# Mutations in a minibinder against the regulatory protein MarR

The target is the regulatory protein MarR from Phocaeicola salanitronis.

Target sequence: MEKRIKNSAKKDPVDSIPNIDTSWKNSLGFQLGKALWALSATLNATLKENGIDLPTSQYIVMRFLYGQDGISQNRIATLLYKDAAAIKRSIDNLEKKGLVERRAVSRCKNNIYLTEKGRELMPEVIAVANKVFDMTTELPEDMCRIGNLYLESIYNKFQKEKSAKEKK

Starting binder sequence: MEELRRFMRKLRGIKSREGKKRLLESGEAEDFFNQALSIIMALEEPADADPDGEDAEAWAEANEMMADFLRIMDEVFNQ

This is the structural model for those sequences.
Amino acid sequence: MEKRIKNSAKKDPVDSIPNIDTSWKNSLGFQLGKALWALSATLNATLKENGIDLPTSQYIVMRFLYGQDGISQNRIATLLYKDAAAIKRSIDNLEKKGLVERRAVSRCKNNIYLTEKGRELMPEVIAVANKVFDMTTELPEDMCRIGNLYLESIYNKFQKEKSAKEKK
Amino acid sequence: MEELRRFMRKLRGIKSREGKKRLLESGEAEDFFNQALSIIMALEEPADADPDGEDAEAWAEANEMMADFLRIMDEVFNQ
Repeated sequence: MEKRIKNSAKKDPVDSIPNIDTSWKNSLGFQLGKALWALSATLNATLKENGIDLPTSQYIVMRFLYGQDGISQNRIATLLYKDAAAIKRSIDNLEKKGLVERRAVSRCKNNIYLTEKGRELMPEVIAVANKVFDMTTELPEDMCRIGNLYLESIYNKFQKEKSAKEKK
Repeated sequence: MEELRRFMRKLRGIKSREGKKRLLESGEAEDFFNQALSIIMALEEPADADPDGEDAEAWAEANEMMADFLRIMDEVFNQ
């Protein structure tokens, strides 16, 4: 649309219609991408500033396991929307740091657990991460609630589409 | 990466606010944002796995360009 040659025009229809901005910078894709980038960048910097050696990809795995460990590597990949190789590498690095361990379930299957060291680290990690997330709660309460419902709806829509494809 | 660097040199080289505004409203700026974000997302895990590697260096540079791009956008459109 916005890539039409024309188009543009001397007298853009947008200029004639009050309060409508059709520029790419107001698109859902740009707004979501910008918000995600800012949140991720801030989280990464804040963890580093507080001496926490957990890059974002490793933080995400640890945070998930802190809520529920004892699950397979492949299930973690599915739940986090990451490919299995990426999750394997994150877990390998966490294991080298002594923060997680693999426990065999069968010959080709391991469940991933937090170690004592990993579990003891996470309250501090979560407290630091919450400093970043608390920035968003300074917005009006209704805006935060509606925004979260909207984001959850987007996620659920895509999960339903993914599940429908896999069952066919 | 070289396309990202080229765009940022172009943006930084424009002295007038109106010139920056025209570039930032263009499809070229949209392409920059989408490409930079895509590179940042694709390189995050490899950069985390090898902090001293080429992917970590590229990841860091892409993040710096994104931060500068968004800062300039804020200056042009919100100032």

All structures and binding outcomes described here are computed predictions, not measurements.

## Trial 1. Alanine in place of Leu70

Alanine in place of Leu70, in binder helix 4, is predicted to destabilize the complex severely. Leucine rests against target Phe30, Lys34 and Trp37, whereas the mutant cannot be placed on the target with confidence. A methyl group probably leaves too much of this largely hydrophobic site unfilled. The starting design remains the running best.

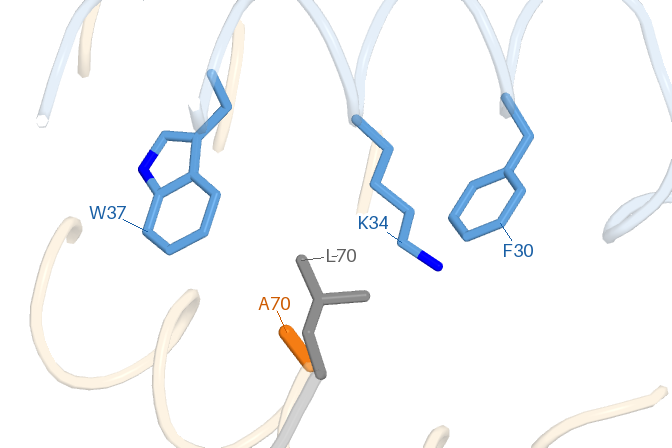
Alanine in place of Leu70 (new side chain orange, old gray), with target Phe30, Lys34 and Trp37 in blue. Each close-up shows one of several predicted models, with close polar atoms joined by dashes; a bond that most other predictions lack is treated as absent in the text.

## Trial 2. Tyrosine in place of Phe77

Tyrosine in place of Phe77, in helix 4, leaves the binder's predicted hold about as it is in the running best. Either ring lies against target Lys25, and the added hydroxyl finds no hydrogen-bond partner on the target. The mutation is not kept.

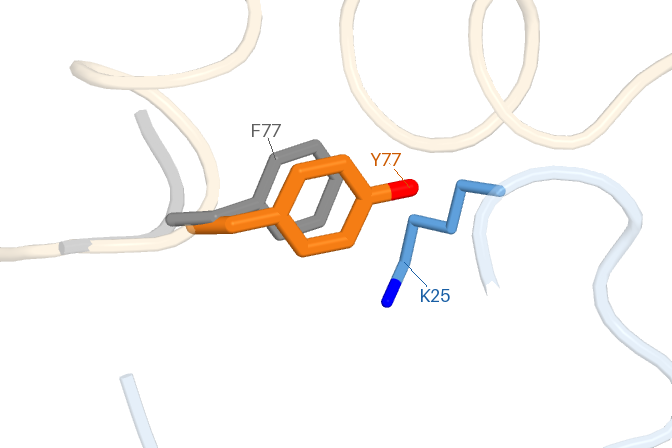
Tyrosine in place of Phe77, with target Lys25.

## Trial 3. Valine in place of Asp48

With valine in place of Asp48, in helix 3, predicted binding is essentially unaffected. Valine keeps the contact with target Pro55 but cannot make aspartate's hydrogen bonds to Ser57. Binder Glu45 also loses target Ala86 and its salt bridge with Arg89. New contacts may compensate: binder Leu37 meets target Trp37, and binder Glu44 touches Pro55 and hydrogen-bonds to the Thr56 backbone. Asp48 is retained.

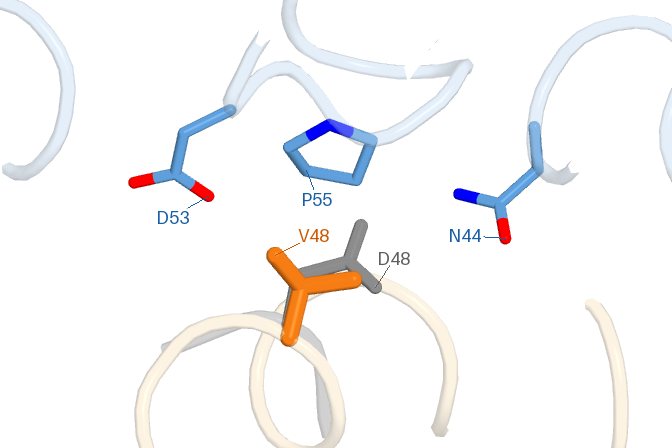
Valine in place of Asp48, with the old binder superposed on the new pose and target Asn44, Asp53 and Pro55 shown.

## Trial 4. Tyrosine in place of Leu24

Introduced into binder helix 2, tyrosine in place of Leu24 greatly compromises predicted affinity. The leucine backbone hydrogen-bonds to target Trp24, but no reliable pose emerges for the mutant. Tyrosine has the same backbone, so that contact alone does not explain the loss; the bulky ring may disturb local packing. Leu24 stays.

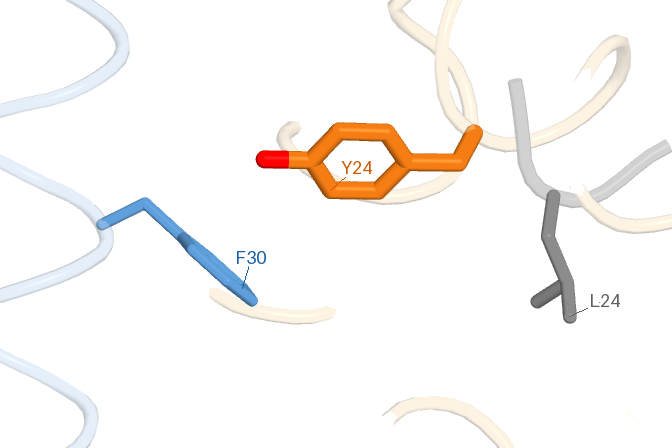
Tyrosine in place of Leu24, with target Phe30.

## Trial 5. Lysine in place of Glu30

Lysine in place of Glu30, in helix 3, basically leaves computed binding as it was. Both residues lean on target Trp24, suggesting that their aliphatic stems matter more than their charge. Binder Glu45 gains a contact with target Ser57, without evident benefit. The running best is unchanged.

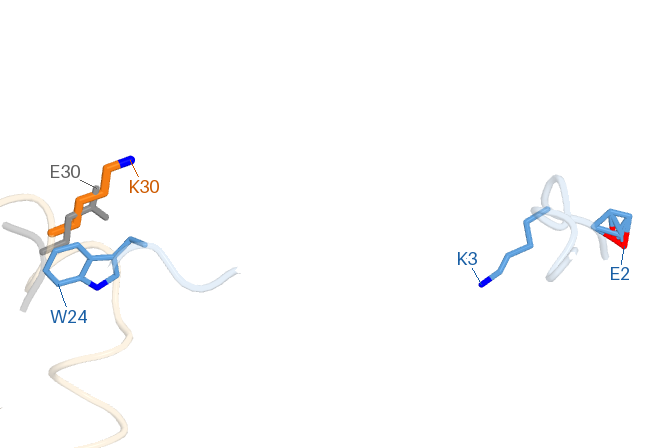
Lysine in place of Glu30, with target Glu2, Lys3 and Trp24.

## Trial 6. Histidine in place of Ile40

Histidine in place of Ile40, in helix 3, leaves the modelled complex about equally stable. It preserves the packing against target Trp37 and adds a hydrogen bond to Ser40. Binder Glu44 and Glu45 gain hydrogen bonds to target Ser57, and Glu45 also to Ser90. However, Glu45 loses Ala86 and the Arg89 salt bridge, and binder Asp48 loses its bond to the Ser57 side chain. These changes appear to balance, and Ile40 stays.

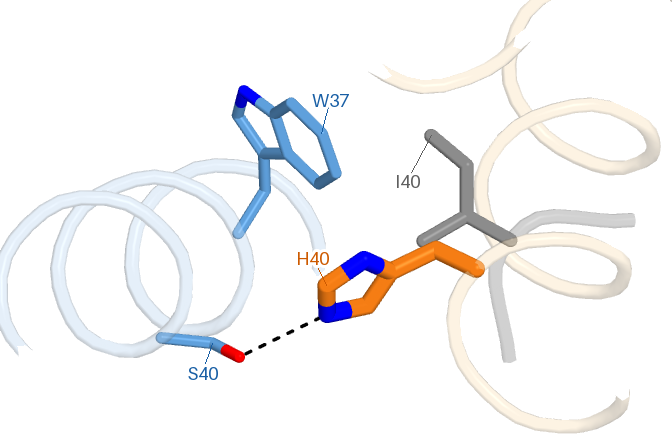
Histidine in place of Ile40, with target Trp37 and Ser40.

## Trial 7. Arginine in place of Glu45

Arginine in place of Glu45, in helix 3, loosens the predicted hold relative to the running best. Glutamate touches target Ala86 and forms a salt bridge with Arg89. Arginine keeps only the Ala86 contact and brings a positive charge near target Lys82, while binder Glu44 loses touch with Thr56. Because trials 3 and 6 tolerate losing the salt bridge, repulsion or added bulk is the likelier cause. The mutation is discarded.

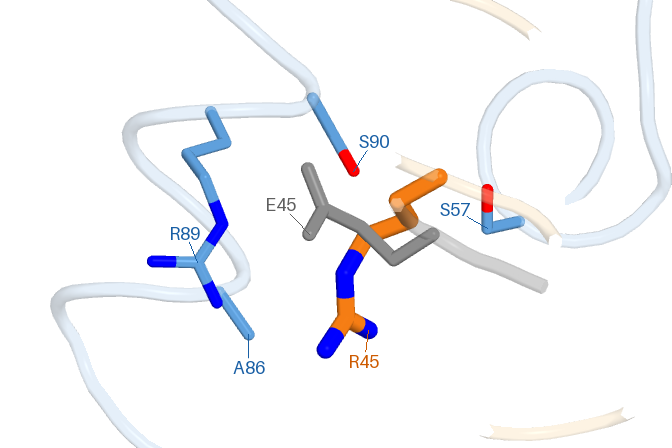
Arginine in place of Glu45, with target Ser57, Ala86, Arg89 and Ser90.

## Trial 8. Glutamine in place of Asp48

With glutamine in place of Asp48, predicted binding is much the same. The neutral amide still touches target Pro55 but hydrogen-bonds to Asp53 instead of Ser57. Binder Leu37, Glu44 and Glu45 gain and lose the same contacts as in trial 3. Position 48 thus seems not to need a charge in this design, and the running best stands.

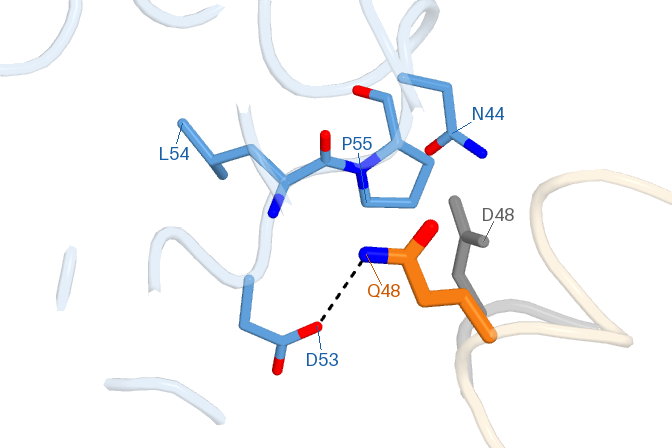
Glutamine in place of Asp48, with the old binder superposed on the new pose and target Asn44, Asp53, Leu54 and Pro55 shown.

## Trial 9. Leucine in place of Ala29

Introduced into helix 3, leucine in place of Ala29 sharply lowers predicted affinity. Alanine sits against target Trp24, and with leucine the binding arrangement becomes uncertain. There is probably too little room beside the indole ring for a larger side chain, even a hydrophobic one. Ala29 is retained.

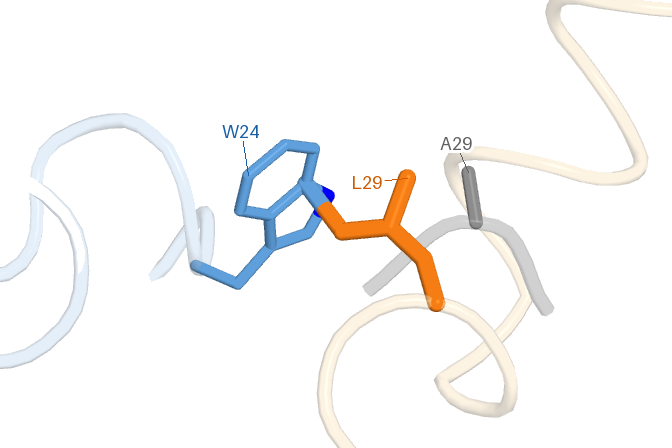
Leucine in place of Ala29, with target Trp24.

## Trial 10. Lysine in place of Glu45

Lysine in place of Glu45 reduces computed binding drastically. Glutamate pairs with target Arg89 and touches Ala86, whereas the lysine variant has no dependable pose. As with arginine, a positive charge appears ill-suited to this basic patch, although the contacts do not show why lysine fares worse. The mutation is dropped.

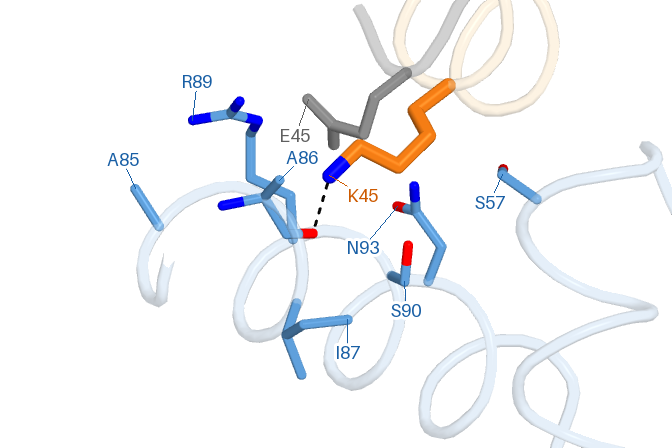
Lysine in place of Glu45, with target Ser57, Ala85, Ala86, Ile87, Arg89, Ser90 and Asn93.

## Trial 11. Aspartate in place of Ala58

Aspartate in place of Ala58, in helix 4, is predicted to stabilize the complex. Neither residue makes a persistent contact with the target, so the effect is presumably indirect. Binder Glu44 now touches target Pro55 and hydrogen-bonds to Asn44 and the Thr56 backbone. Binder Glu45 gives up Ala86 and the Arg89 salt bridge, and binder Asp48 its bond to the Ser57 side chain. Similar shifts bring no gain in trials 3 and 8, so the cause remains unclear. This design becomes the running best.

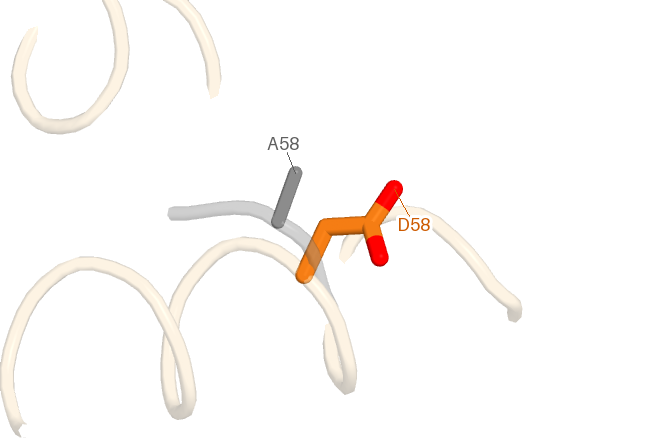
Aspartate in place of Ala58, with no target residue near enough to be shown.

## Trial 12. Serine in place of Gly27

Serine in place of Gly27, in helix 3, leaves the predicted hold similar to that of the running best, which now carries Asp58. Neither residue steadily engages the target, and the small added side chain seems simply to be tolerated. Gly27 stays.

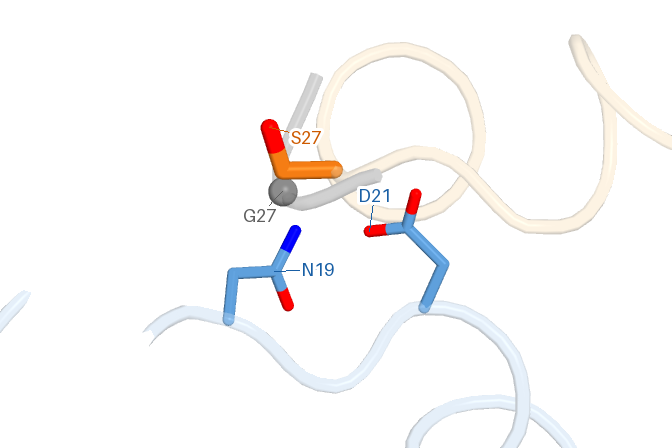
Serine in place of Gly27, with target Asn19 and Asp21.

## Trial 13. Glutamine in place of Glu45

With glutamine in place of Glu45, predicted binding is worse. In the running best, glutamate hydrogen-bonds to target Ser57, Gln58, Ser90 and Asn93 and lies against Gln58, Arg89 and Ser90. Glutamine preserves these bonds but loses the packing against Gln58, and binder Glu44 loses its bond to target Asn44. With shape so nearly conserved, the negative charge probably matters, strengthening the hydrogen bonds and complementing nearby Arg89. The mutation is not kept.

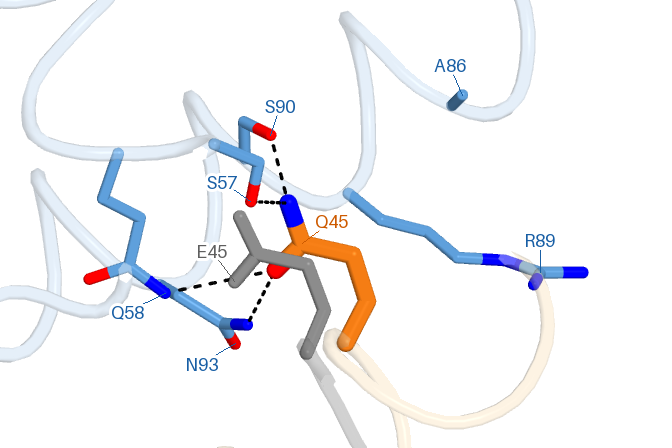
Glutamine in place of Glu45, with target Ser57, Gln58, Ala86, Arg89, Ser90 and Asn93.

## Trial 14. Aspartate in place of Glu45

Introduced into the running best, aspartate in place of Glu45 improves predicted affinity. It keeps the hydrogen bonds to target Ser57, Gln58 and Ser90 and the packing against Arg89 and Ser90, though not against Gln58. It also bonds to the Ser90 backbone and now engages Asn93 through its own backbone. Binder Asp48 gains a bond to Asn93, while binder Glu44 loses its bond to the Thr56 backbone. The shorter acid may seat more snugly while preserving the charge. Asp45 joins Asp58 in the running best.

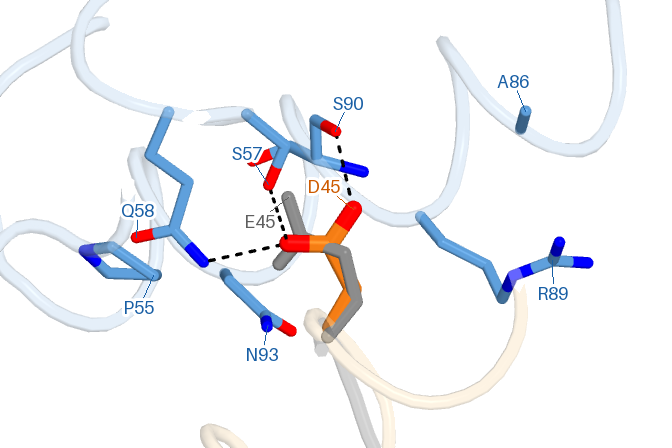
Aspartate in place of Glu45, with target Pro55, Ser57, Gln58, Ala86, Arg89, Ser90 and Asn93.

## Trial 15. Methionine in place of Glu44

Methionine in place of Glu44, in helix 3, cuts computed binding substantially. Glutamate rests on target Pro55 and Thr56 and hydrogen-bonds to the backbone and side chain of Ser57. Methionine touches the same residues but forms no hydrogen bonds. Binder Asp45 also loses its bond to the target Ser90 backbone, and binder Asp48 its bond to Asn93, suggesting that Glu44 steadies the wider polar network. Glu44 is retained.

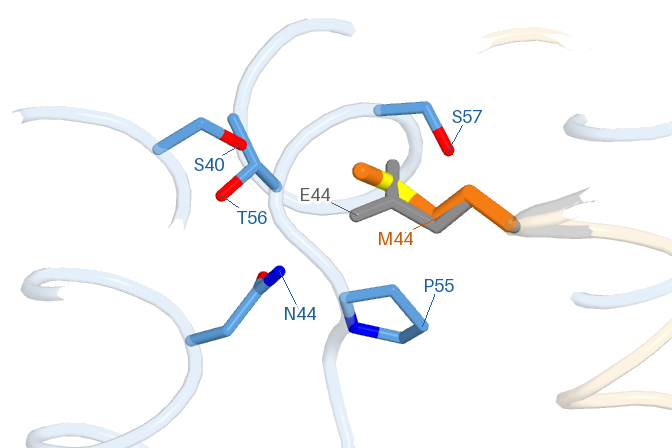
Methionine in place of Glu44, with target Ser40, Asn44, Pro55, Thr56 and Ser57.

## Trial 16. Phenylalanine in place of Leu37

Phenylalanine in place of Leu37, in helix 3, leaves the predicted stability of the complex roughly unchanged. The ring keeps leucine's contacts with target Gly33 and Trp37 and also reaches Leu36. The site apparently has room for extra bulk without rewarding it, and Leu37 stays.

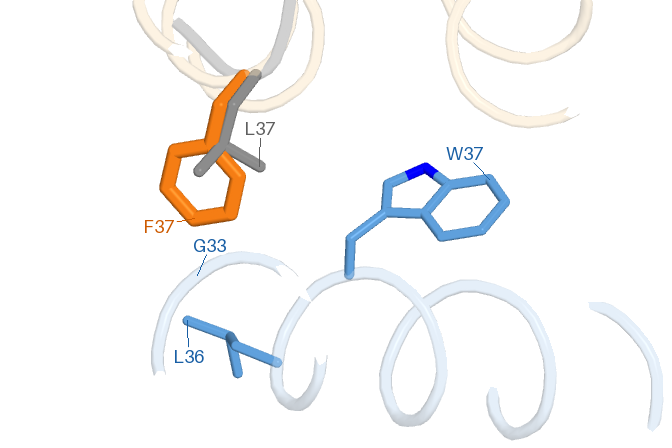
Phenylalanine in place of Leu37, with target Gly33, Leu36 and Trp37.

## Trial 17. Glutamine in place of Leu37

Glutamine in place of Leu37 leaves the predicted hold comparable to that of the running best. It loses the contact with target Trp37 but stays against Gly33 and hydrogen-bonds to its backbone, which may offset the lost hydrophobic packing. The mutation is not adopted.

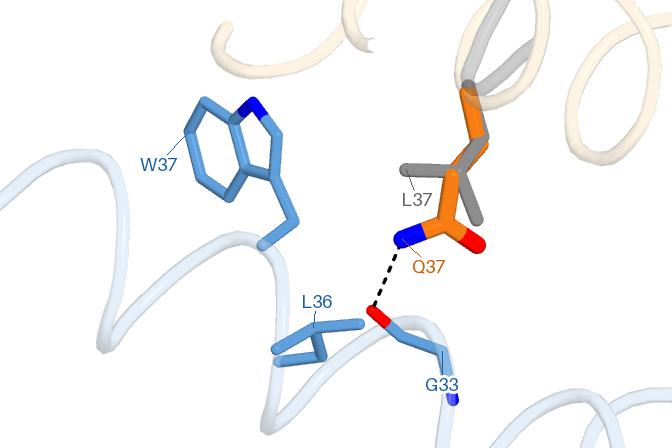
Glutamine in place of Leu37, with target Gly33, Leu36 and Trp37.

## What the target favors

The best design overall is that of trial 14, with aspartate in place of both Ala58 and Glu45. It is predicted to bind far better than the starting design, and its interface is modelled with confidence.

Final binder sequence: MEELRRFMRKLRGIKSREGKKRLLESGEAEDFFNQALSIIMALEDPADADPDGEDAEDWAEANEMMADFLRIMDEVFNQ

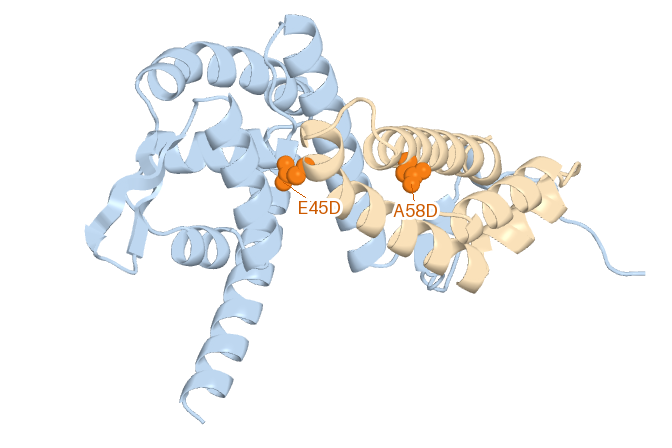
The final complex, with the target pale blue, the binder pale orange and the mutated side chains Asp45 and Asp58 as orange spheres.

The predictions favor a binder that covers two kinds of surface. The first is largely hydrophobic, built around target Trp24, Phe30 and Trp37. It favors leucine over alanine at binder position 70, a small side chain at 29 and leucine over tyrosine at 24. Binder Phe33, Asn63, Met66, Ala67, Phe69 and Met73 also line this surface, but their preferences are untested.

The second is polar, comprising target Ser57, Gln58, Arg89, Ser90 and Asn93. Here the predictions favor a hydrogen-bonding side chain such as glutamate at binder position 44 and an acid at 45, preferably the shorter aspartate. Binder Asp48 finally joins this network and forms a salt bridge with target Lys97, despite lying near the like-charged Asp53; its tolerance of substitution is tested only in the starting design. Aspartate is also favored at binder position 58, apparently indirectly.

Binder positions 27, 30, 37, 40 and 77 accept the substitutions tried without predicted gain. The changes to avoid are shrinking Leu70, adding bulk at 24 or 29, trading the hydrogen bonds of Glu44 for hydrophobic contact, and neutralizing or reversing the negative charge at 45.